Designing a minibinder for an FMN-binding protein

The target is an FMN-binding protein from Thalassolituus, or possibly one domain of it. The site spans several beta strands and nearby loops.

Target sequence: MSSNVKTLWLQAEQKQEAQRVANIELRQARIKYWQAGDTCLWILSDIGKERPITFAVVTRAQKIERMEVMVFREARGDEIRLPAYTAQFVDQTLTDDGELSRHVDGISGATYSVRTMKRIARLALLLDRWITPNNASTVVGAE

Starting binder, 75 residues: EKEKEKAQKELAKLLKILYDVFGPPGPSAKAEKALSKVVKKLAKASAEQSEDTIEDRFDKLFEAFDAYMKLEKAQ

On the target, Trp34, Leu41, Ile43, Met70 and Val71 offer nonpolar surface, while Arg30, Lys32, Arg66, Glu68 and Arg73 carry charge. Every structure and outcome here comes from computation rather than experiment. Each mutant is compared with the parent sequence, meaning the best design so far. Substituted residues always belong to the binder, and the residues they touch belong to the target.

Q: In helix 1, Lys13 forms a salt bridge with Glu68, rests on Met70 and hydrogen-bonds to Val69's backbone, while Leu18 lies against Trp34 and Leu41. In helix 3, Glu55 bonds with Thr54 and Arg73. With isoleucine in place of Lys13 and glutamine in place of both Leu18 and Glu55, is the target held more firmly?

A: No, it is predicted to be held far less firmly. No reliable bound arrangement emerges, so contacts cannot explain the loss.

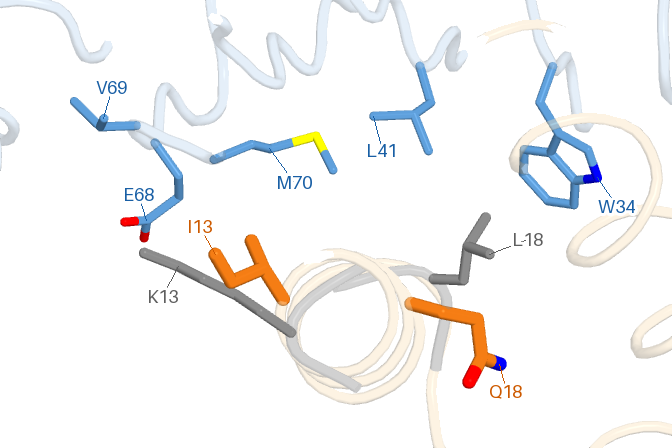
Isoleucine replaces Lys13 and glutamine replaces Leu18 (old side chains gray, new orange) near target Trp34, Leu41 and Glu68 (blue). Throughout, dashed lines are the polar contacts of just the one model drawn; the text goes by what most predictions agree on, which may be fewer bonds.

Q: Leu18 contacts Trp34 and Leu41. In helix 3, Ile54 grazes Val71 and Arg73, and Phe62 covers Tyr33, Trp34, Leu41 and Ile43. Is binding tighter or looser with isoleucine in place of Leu18, phenylalanine in place of Ile54 and histidine in place of Phe62?

A: Much looser, by prediction. Phe54 reaches Ile43, Met70 and Val71, but Ile18 keeps only Trp34 and His62 shifts to Val5. Lost packing around target Leu41 may outweigh the gains.

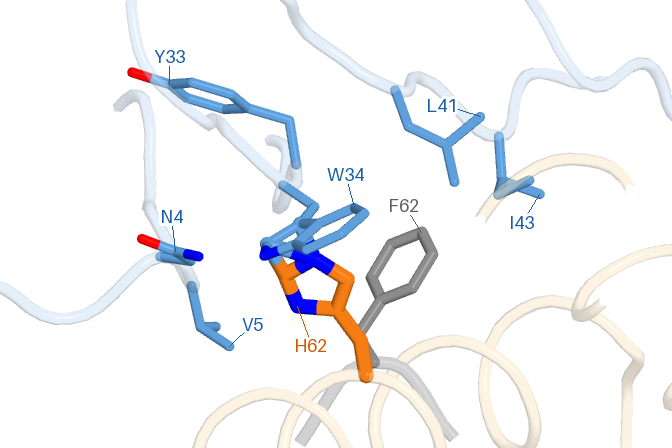
Histidine replaces Phe62 near target Val5, Trp34, Leu41 and Ile43.

Q: Lys13 pairs with Glu68, Leu18 meets Trp34 and Leu41, and Asp59 in helix 3 touches Lys32. Could alanine in place of Lys13, histidine in place of Leu18 and asparagine in place of Asp59 weaken binding?

A: Yes, weakening is predicted. Ala13 has no lasting contact, His18 hydrogen-bonds to Trp34 but leaves Leu41, and Asn59 still touches Lys32. The missing salt bridge plausibly contributes.

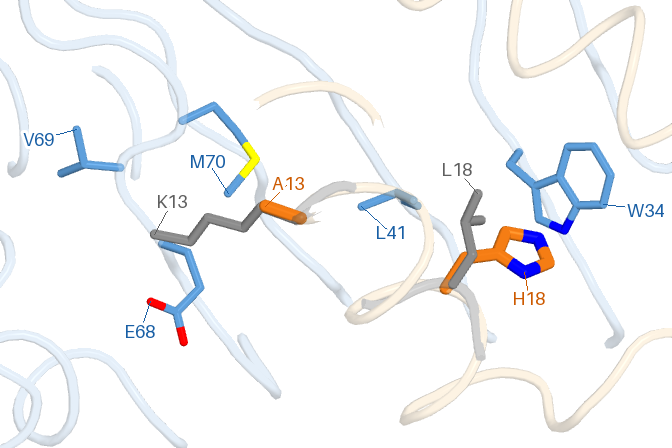
Alanine replaces Lys13 and histidine replaces Leu18 near target Trp34, Leu41 and Glu68.

Q: Glu55 bonds with Thr54 and Arg73, and Phe62 covers the patch around Trp34. What is the expected effect of methionine in place of both?

A: It is expected to enhance binding, and this mutant becomes the parent sequence. Met55 rests on Ile43 and Met62 on Trp34, while binder Glu51 picks up Ser45 and Arg73. Flexible nonpolar chains may fit the strands well, with Glu51 taking over the salt bridge.

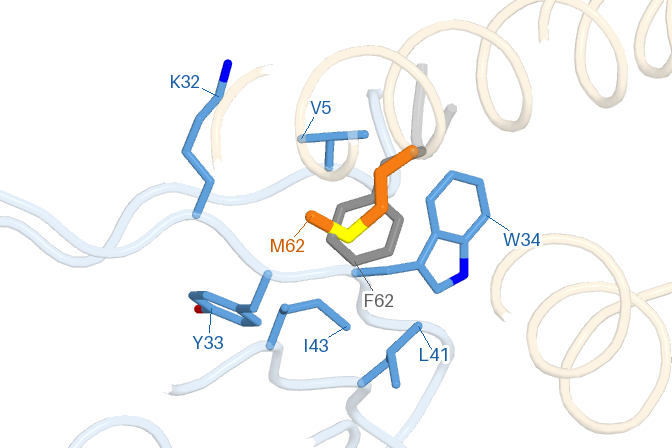
Methionine replaces Phe62 near target Tyr33, Trp34 and Leu41.

Q: Glu10 in helix 1 touches Val71. Glu63 in helix 3 touches Val5 and pairs with Lys32. Which way does binding move with glutamine in place of Glu10 and proline in place of Glu63?

A: Downward, in the prediction. Gln10 only brushes Met70 and Val71, and Pro63 keeps Val5 alone. Although binder Asp59 now pairs with Lys32, proline may strain the helix.

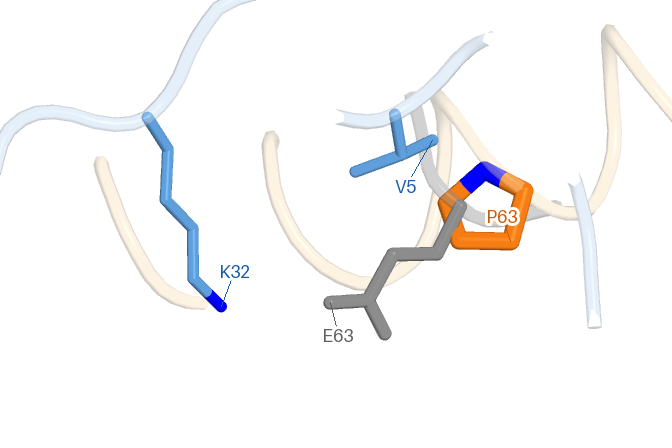
Proline replaces Glu63 near target Val5 and Lys32.

Q: Ala45 in helix 2 and Glu48 in a loop have no lasting target contact. How would you characterise the effect of serine in place of Ala45 and aspartate in place of Glu48?

A: Neutral: predicted binding is about the same, and the parent sequence stays. Neither new residue engages the target, which probably explains it.

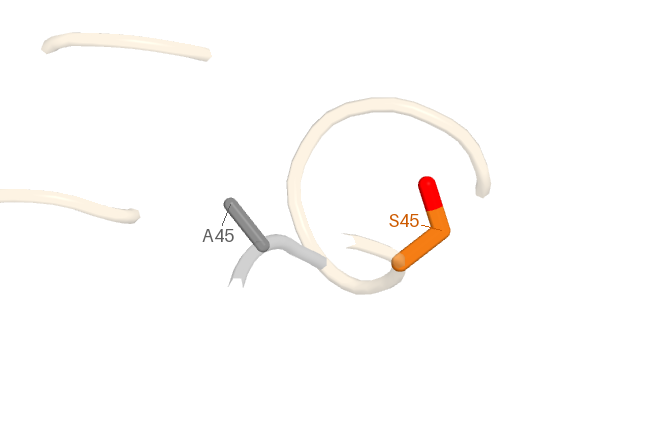
Serine replaces Ala45, with the old binder overlaid on the new pose and no target residue nearby.

Q: In helix 1, Lys6 grazes Phe72, and Leu14 grazes Leu41, Ile43 and Met70. Asp59 touches Lys32. Do tyrosine in place of Lys6, isoleucine in place of Leu14 and phenylalanine in place of Asp59 give a firmer hold?

A: No, the modelled hold is weaker. Tyr6 meets Arg73, Ile14 settles against its three neighbours, and Phe59 lies on Lys32. However, binder Glu51 loses its salt bridge and binder Asp66 loses Ser3 and Val5, which may cost more than the packing adds.

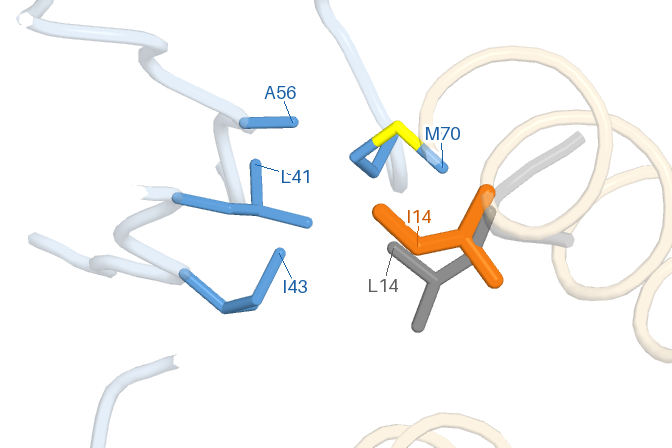
Isoleucine replaces Leu14 near target Leu41, Ile43 and Met70.

Q: Leu14 skims the strands, Phe22 in helix 1 contacts Trp34, Ala36, Thr39, Cys40 and Leu41, and Phe58 in helix 3 spans Ile43, Met70 and Val71. Is binding tighter or looser with methionine in place of Leu14, tyrosine in place of Phe22 and valine in place of Phe58?

A: Looser, as computed. Met14 fits against Leu41, Ile43 and Met70, Tyr22 only brushes Trp34 and Ala36, and Val58 keeps just Ile43. Valine is probably too short to replace the ring.

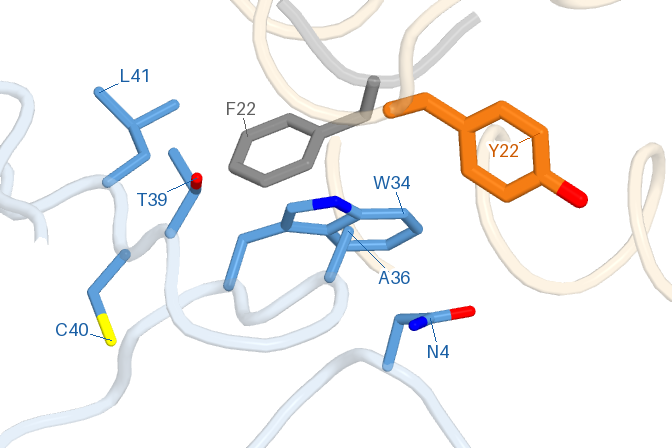
Tyrosine replaces Phe22 near target Trp34, Ala36 and Leu41.

Q: Phe58 spans Ile43, Met70 and Val71, and Asp59 touches Lys32. Further along helix 3, Asp66 touches Val5 and hydrogen-bonds to Ser3 and Asn4's backbone. Could valine in place of Phe58, tyrosine in place of Asp59 and histidine in place of Asp66 weaken binding?

A: Yes, that is the prediction. Val58 again keeps only Ile43, Tyr59 rests on Lys32, and His66 bonds to Asn4 and meets Trp34. Reduced packing and the removal of two acids could both matter.

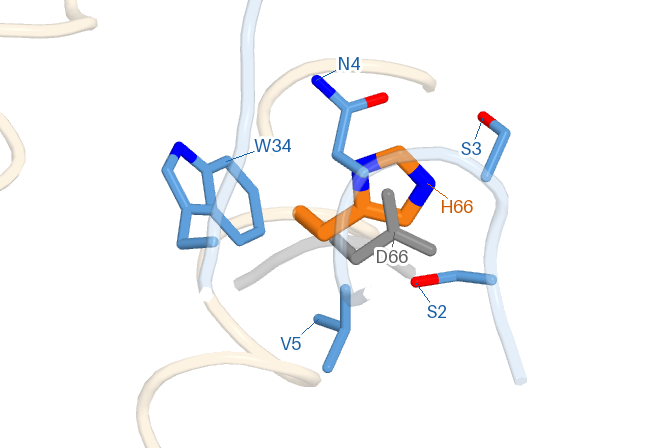
Histidine replaces Asp66 near target Ser3, Asn4 and Trp34.

Q: Phe22 sits among Trp34, Ala36, Thr39, Cys40 and Leu41, and Asp59 touches Lys32. What should we expect from leucine in place of Phe22 and glutamate in place of Asp59?

A: Enhanced binding is expected, and both substitutions enter the parent sequence. Glu59 keeps Lys32 and gains a salt bridge with Arg30, presumably through its longer reach. Leu22 merely grazes Trp34, but may make room for its neighbours: binder Ile17 now meets Leu41, and binder Val21 meets Trp34 and Thr39.

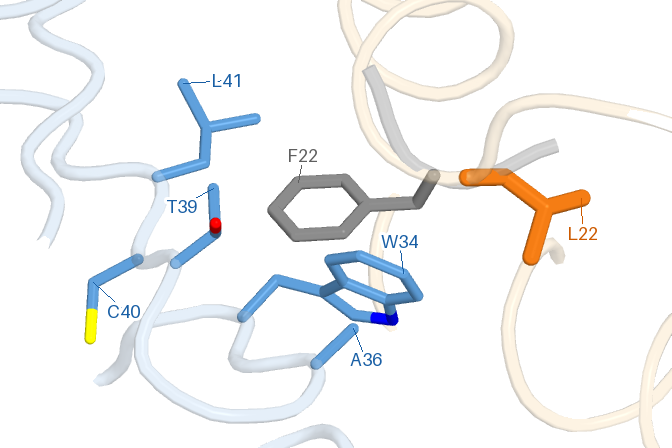
Leucine replaces Phe22 near target Trp34, Thr39 and Leu41.

Q: Lys6 grazes Phe72, Ala12 in helix 1 has no regular partner, and Lys73 in helix 3 touches Met1. Which way does binding move with glutamate in place of Lys6, serine in place of Ala12 and alanine in place of Lys73?

A: Neither way appreciably, by prediction, so the parent sequence stays. None of the new residues holds a contact, suggesting that the old ones are dispensable.

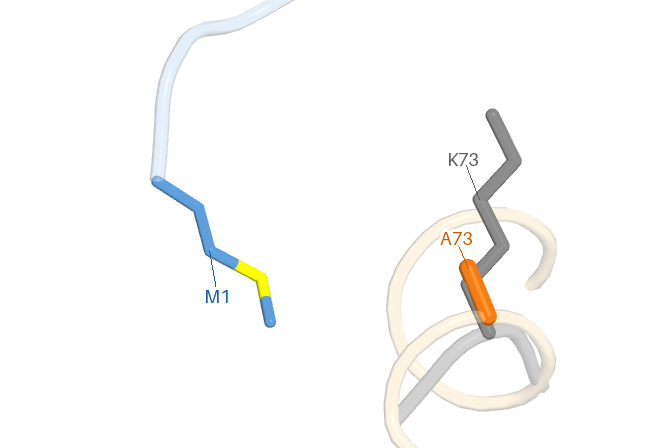
Alanine replaces binder Lys73 near target Met1.

Q: Lys13 forms a salt bridge with Glu68, Asp20 in helix 1 with Arg66, and Glu59 with Arg30. How would you characterise arginine in place of Lys13, serine in place of Asp20 and lysine in place of Glu59?

A: Very unfavourable: predicted binding suffers greatly. All three bridges vanish, and Ser20 hardly reaches Arg66. Arg13 keeps Met70 but lies near Arg81, and Lys59 lies against Lys32, so repulsion probably compounds the loss.

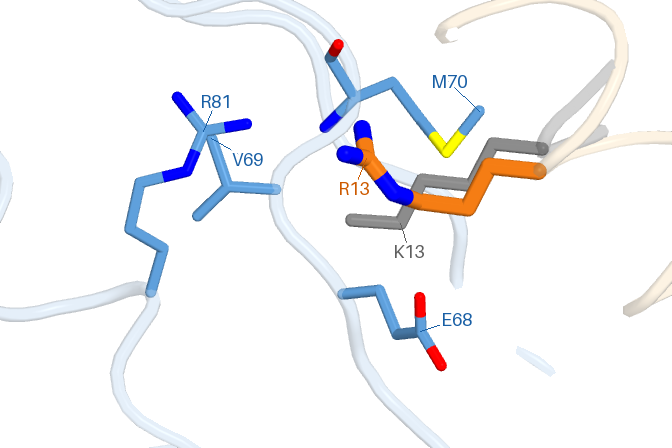
Arginine replaces Lys13 near target Glu68, Met70 and Arg81.

Q: Lys13 engages Glu68, Val69 and Met70, and Glu59 engages Arg30 and Lys32. Is the target held more firmly with isoleucine in place of Lys13 and asparagine in place of Glu59?

A: No, less firmly, as modelled. Ile13 retains only Met70 and Asn59 only Lys32. Losing these charge pairs appears costly even without added repulsion.

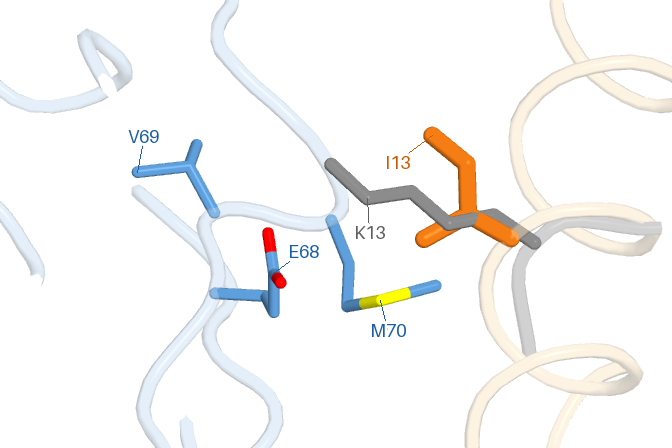
Isoleucine replaces Lys13 near target Glu68, Val69 and Met70.

Q: Met55 rests on Ile43, and Asp66 engages Ser3, Asn4 and Val5. Is binding tighter or looser with phenylalanine in place of Met55 and asparagine in place of Asp66?

A: Far looser, the prediction says. Phe55 still meets Ile43, but Asn66 only brushes Asn4. The lost hydrogen bonds are a likely cause, though the bulkier ring may contribute.

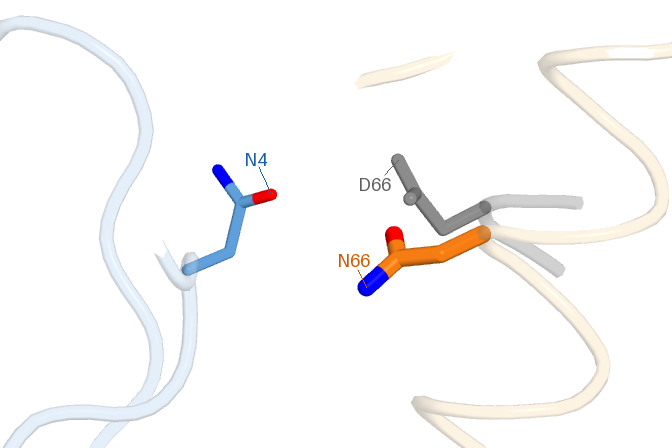
Asparagine replaces Asp66 near target Asn4, with the old binder overlaid on the new pose.

Q: Glu10 touches Val71, Lys44 in helix 2 has no lasting contact, and Glu63 engages Val5 and Lys32. Could tyrosine in place of Glu10, asparagine in place of Lys44 and aspartate in place of Glu63 weaken binding?

A: Unlikely; they are predicted to strengthen it, and all three join the parent sequence. Tyr10 lies on Val71, Asn44 stays free, and Asp63 keeps the Lys32 salt bridge. Binder Ile17 gains Met70 and binder Met62 gains Lys32. A ring may suit nonpolar Val71 better than an acid, but no substitution is tested alone.

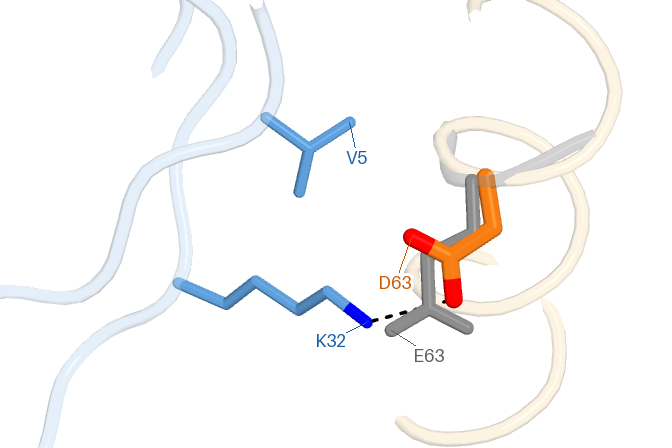
Aspartate replaces Glu63 near target Val5 and Lys32.

Q: Neither Lys41 in helix 2 nor Ala67 in helix 3 consistently touches the target. What is the expected effect of aspartate in place of Lys41 and glutamate in place of Ala67?

A: Essentially none is expected, and the parent sequence stays. Both acids lack target partners, which is probably why their charge matters little.

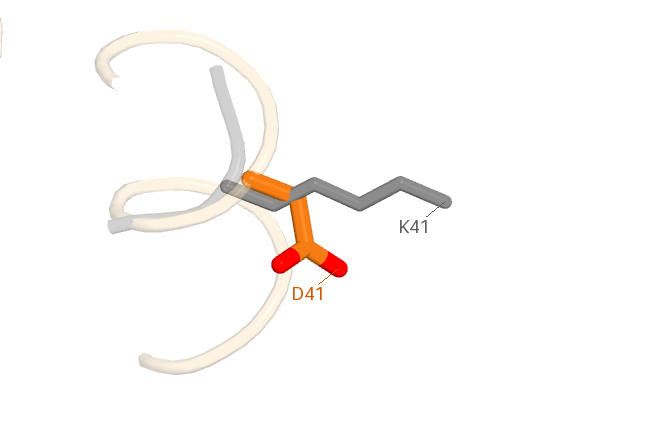
Aspartate replaces binder Lys41, with no target residue nearby.

Q: Leu22 now has no lasting target contact, nor does Ala47 in the loop. Which way does binding move with phenylalanine in place of Leu22 and lysine in place of Ala47?

A: Downward: computed binding deteriorates. Lys47 stays free and Phe22 regains its old contacts, but binder Ile17 loses Leu41, binder Val21 loses Trp34, and binder Gln49 loses its backbone hydrogen bond to Arg73. The ring may displace its neighbours, though Lys47 could also disturb the loop.

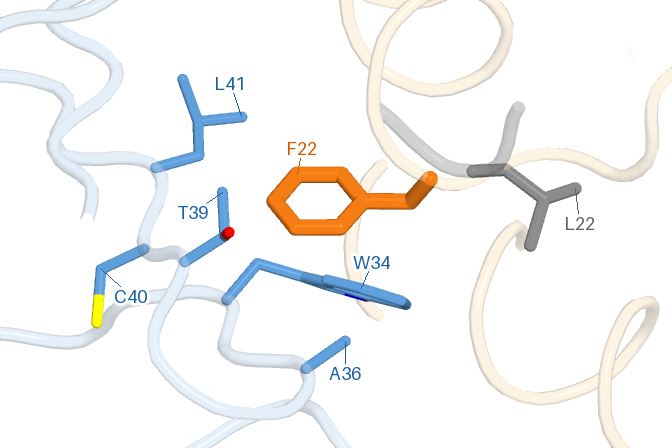
Phenylalanine replaces Leu22 near target Trp34, Ala36 and Leu41.

The best design carries Tyr10, Leu22, Asn44, Met55, Glu59, Met62 and Asp63. It is predicted to bind far better than the starting binder, with a confidently modelled interface.

Final sequence: EKEKEKAQKYLAKLLKILYDVLGPPGPSAKAEKALSKVVKKLANASAEQSEDTIMDRFEKLMDAFDAYMKLEKAQ

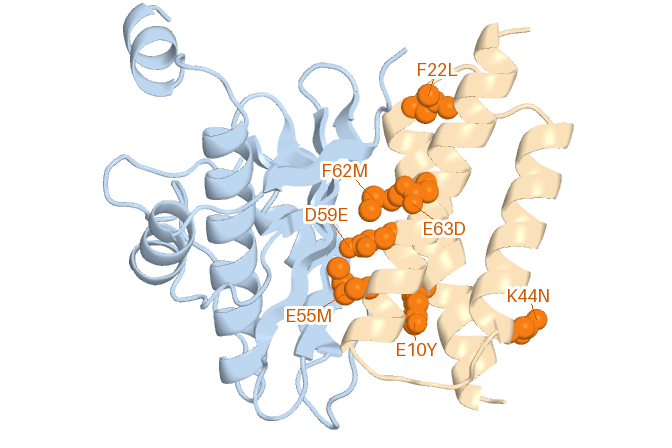
The final complex shows the target in pale blue, the binder in pale orange and the substituted side chains as orange spheres.

The predictions favour a nonpolar core built from two binder helices. In helix 1, Tyr10 covers target Val71, while Ile17, Leu18 and Val21 together cover target Trp34, Leu41, Val58 and Met70. In helix 3, Ile54, Met55 and the large Phe58 share target Ile43, Met70 and Val71, flexible Met62 meets target Lys32 and Tyr33, and Phe65 meets target Trp34.

Around this core they favour matched polar groups: binder Lys13 for target Glu68, binder acids at 20, 59 and 63 for target Arg66, Arg30 and Lys32, and hydrogen bonds from binder Glu51 to target Ser45 and Thr54 and from binder Asp66 to target Ser3 and Asn4.

Because the substitutions come in groups, individual preferences remain inferences. Still, the predictions argue against removing or reversing the binder's paired charges, replacing Asp66, shrinking Phe58, placing polar residues at 18 or 62, or putting proline at 63. At binder position 22 they lean towards leucine over an aromatic ring, even though phenylalanine touches more of the target.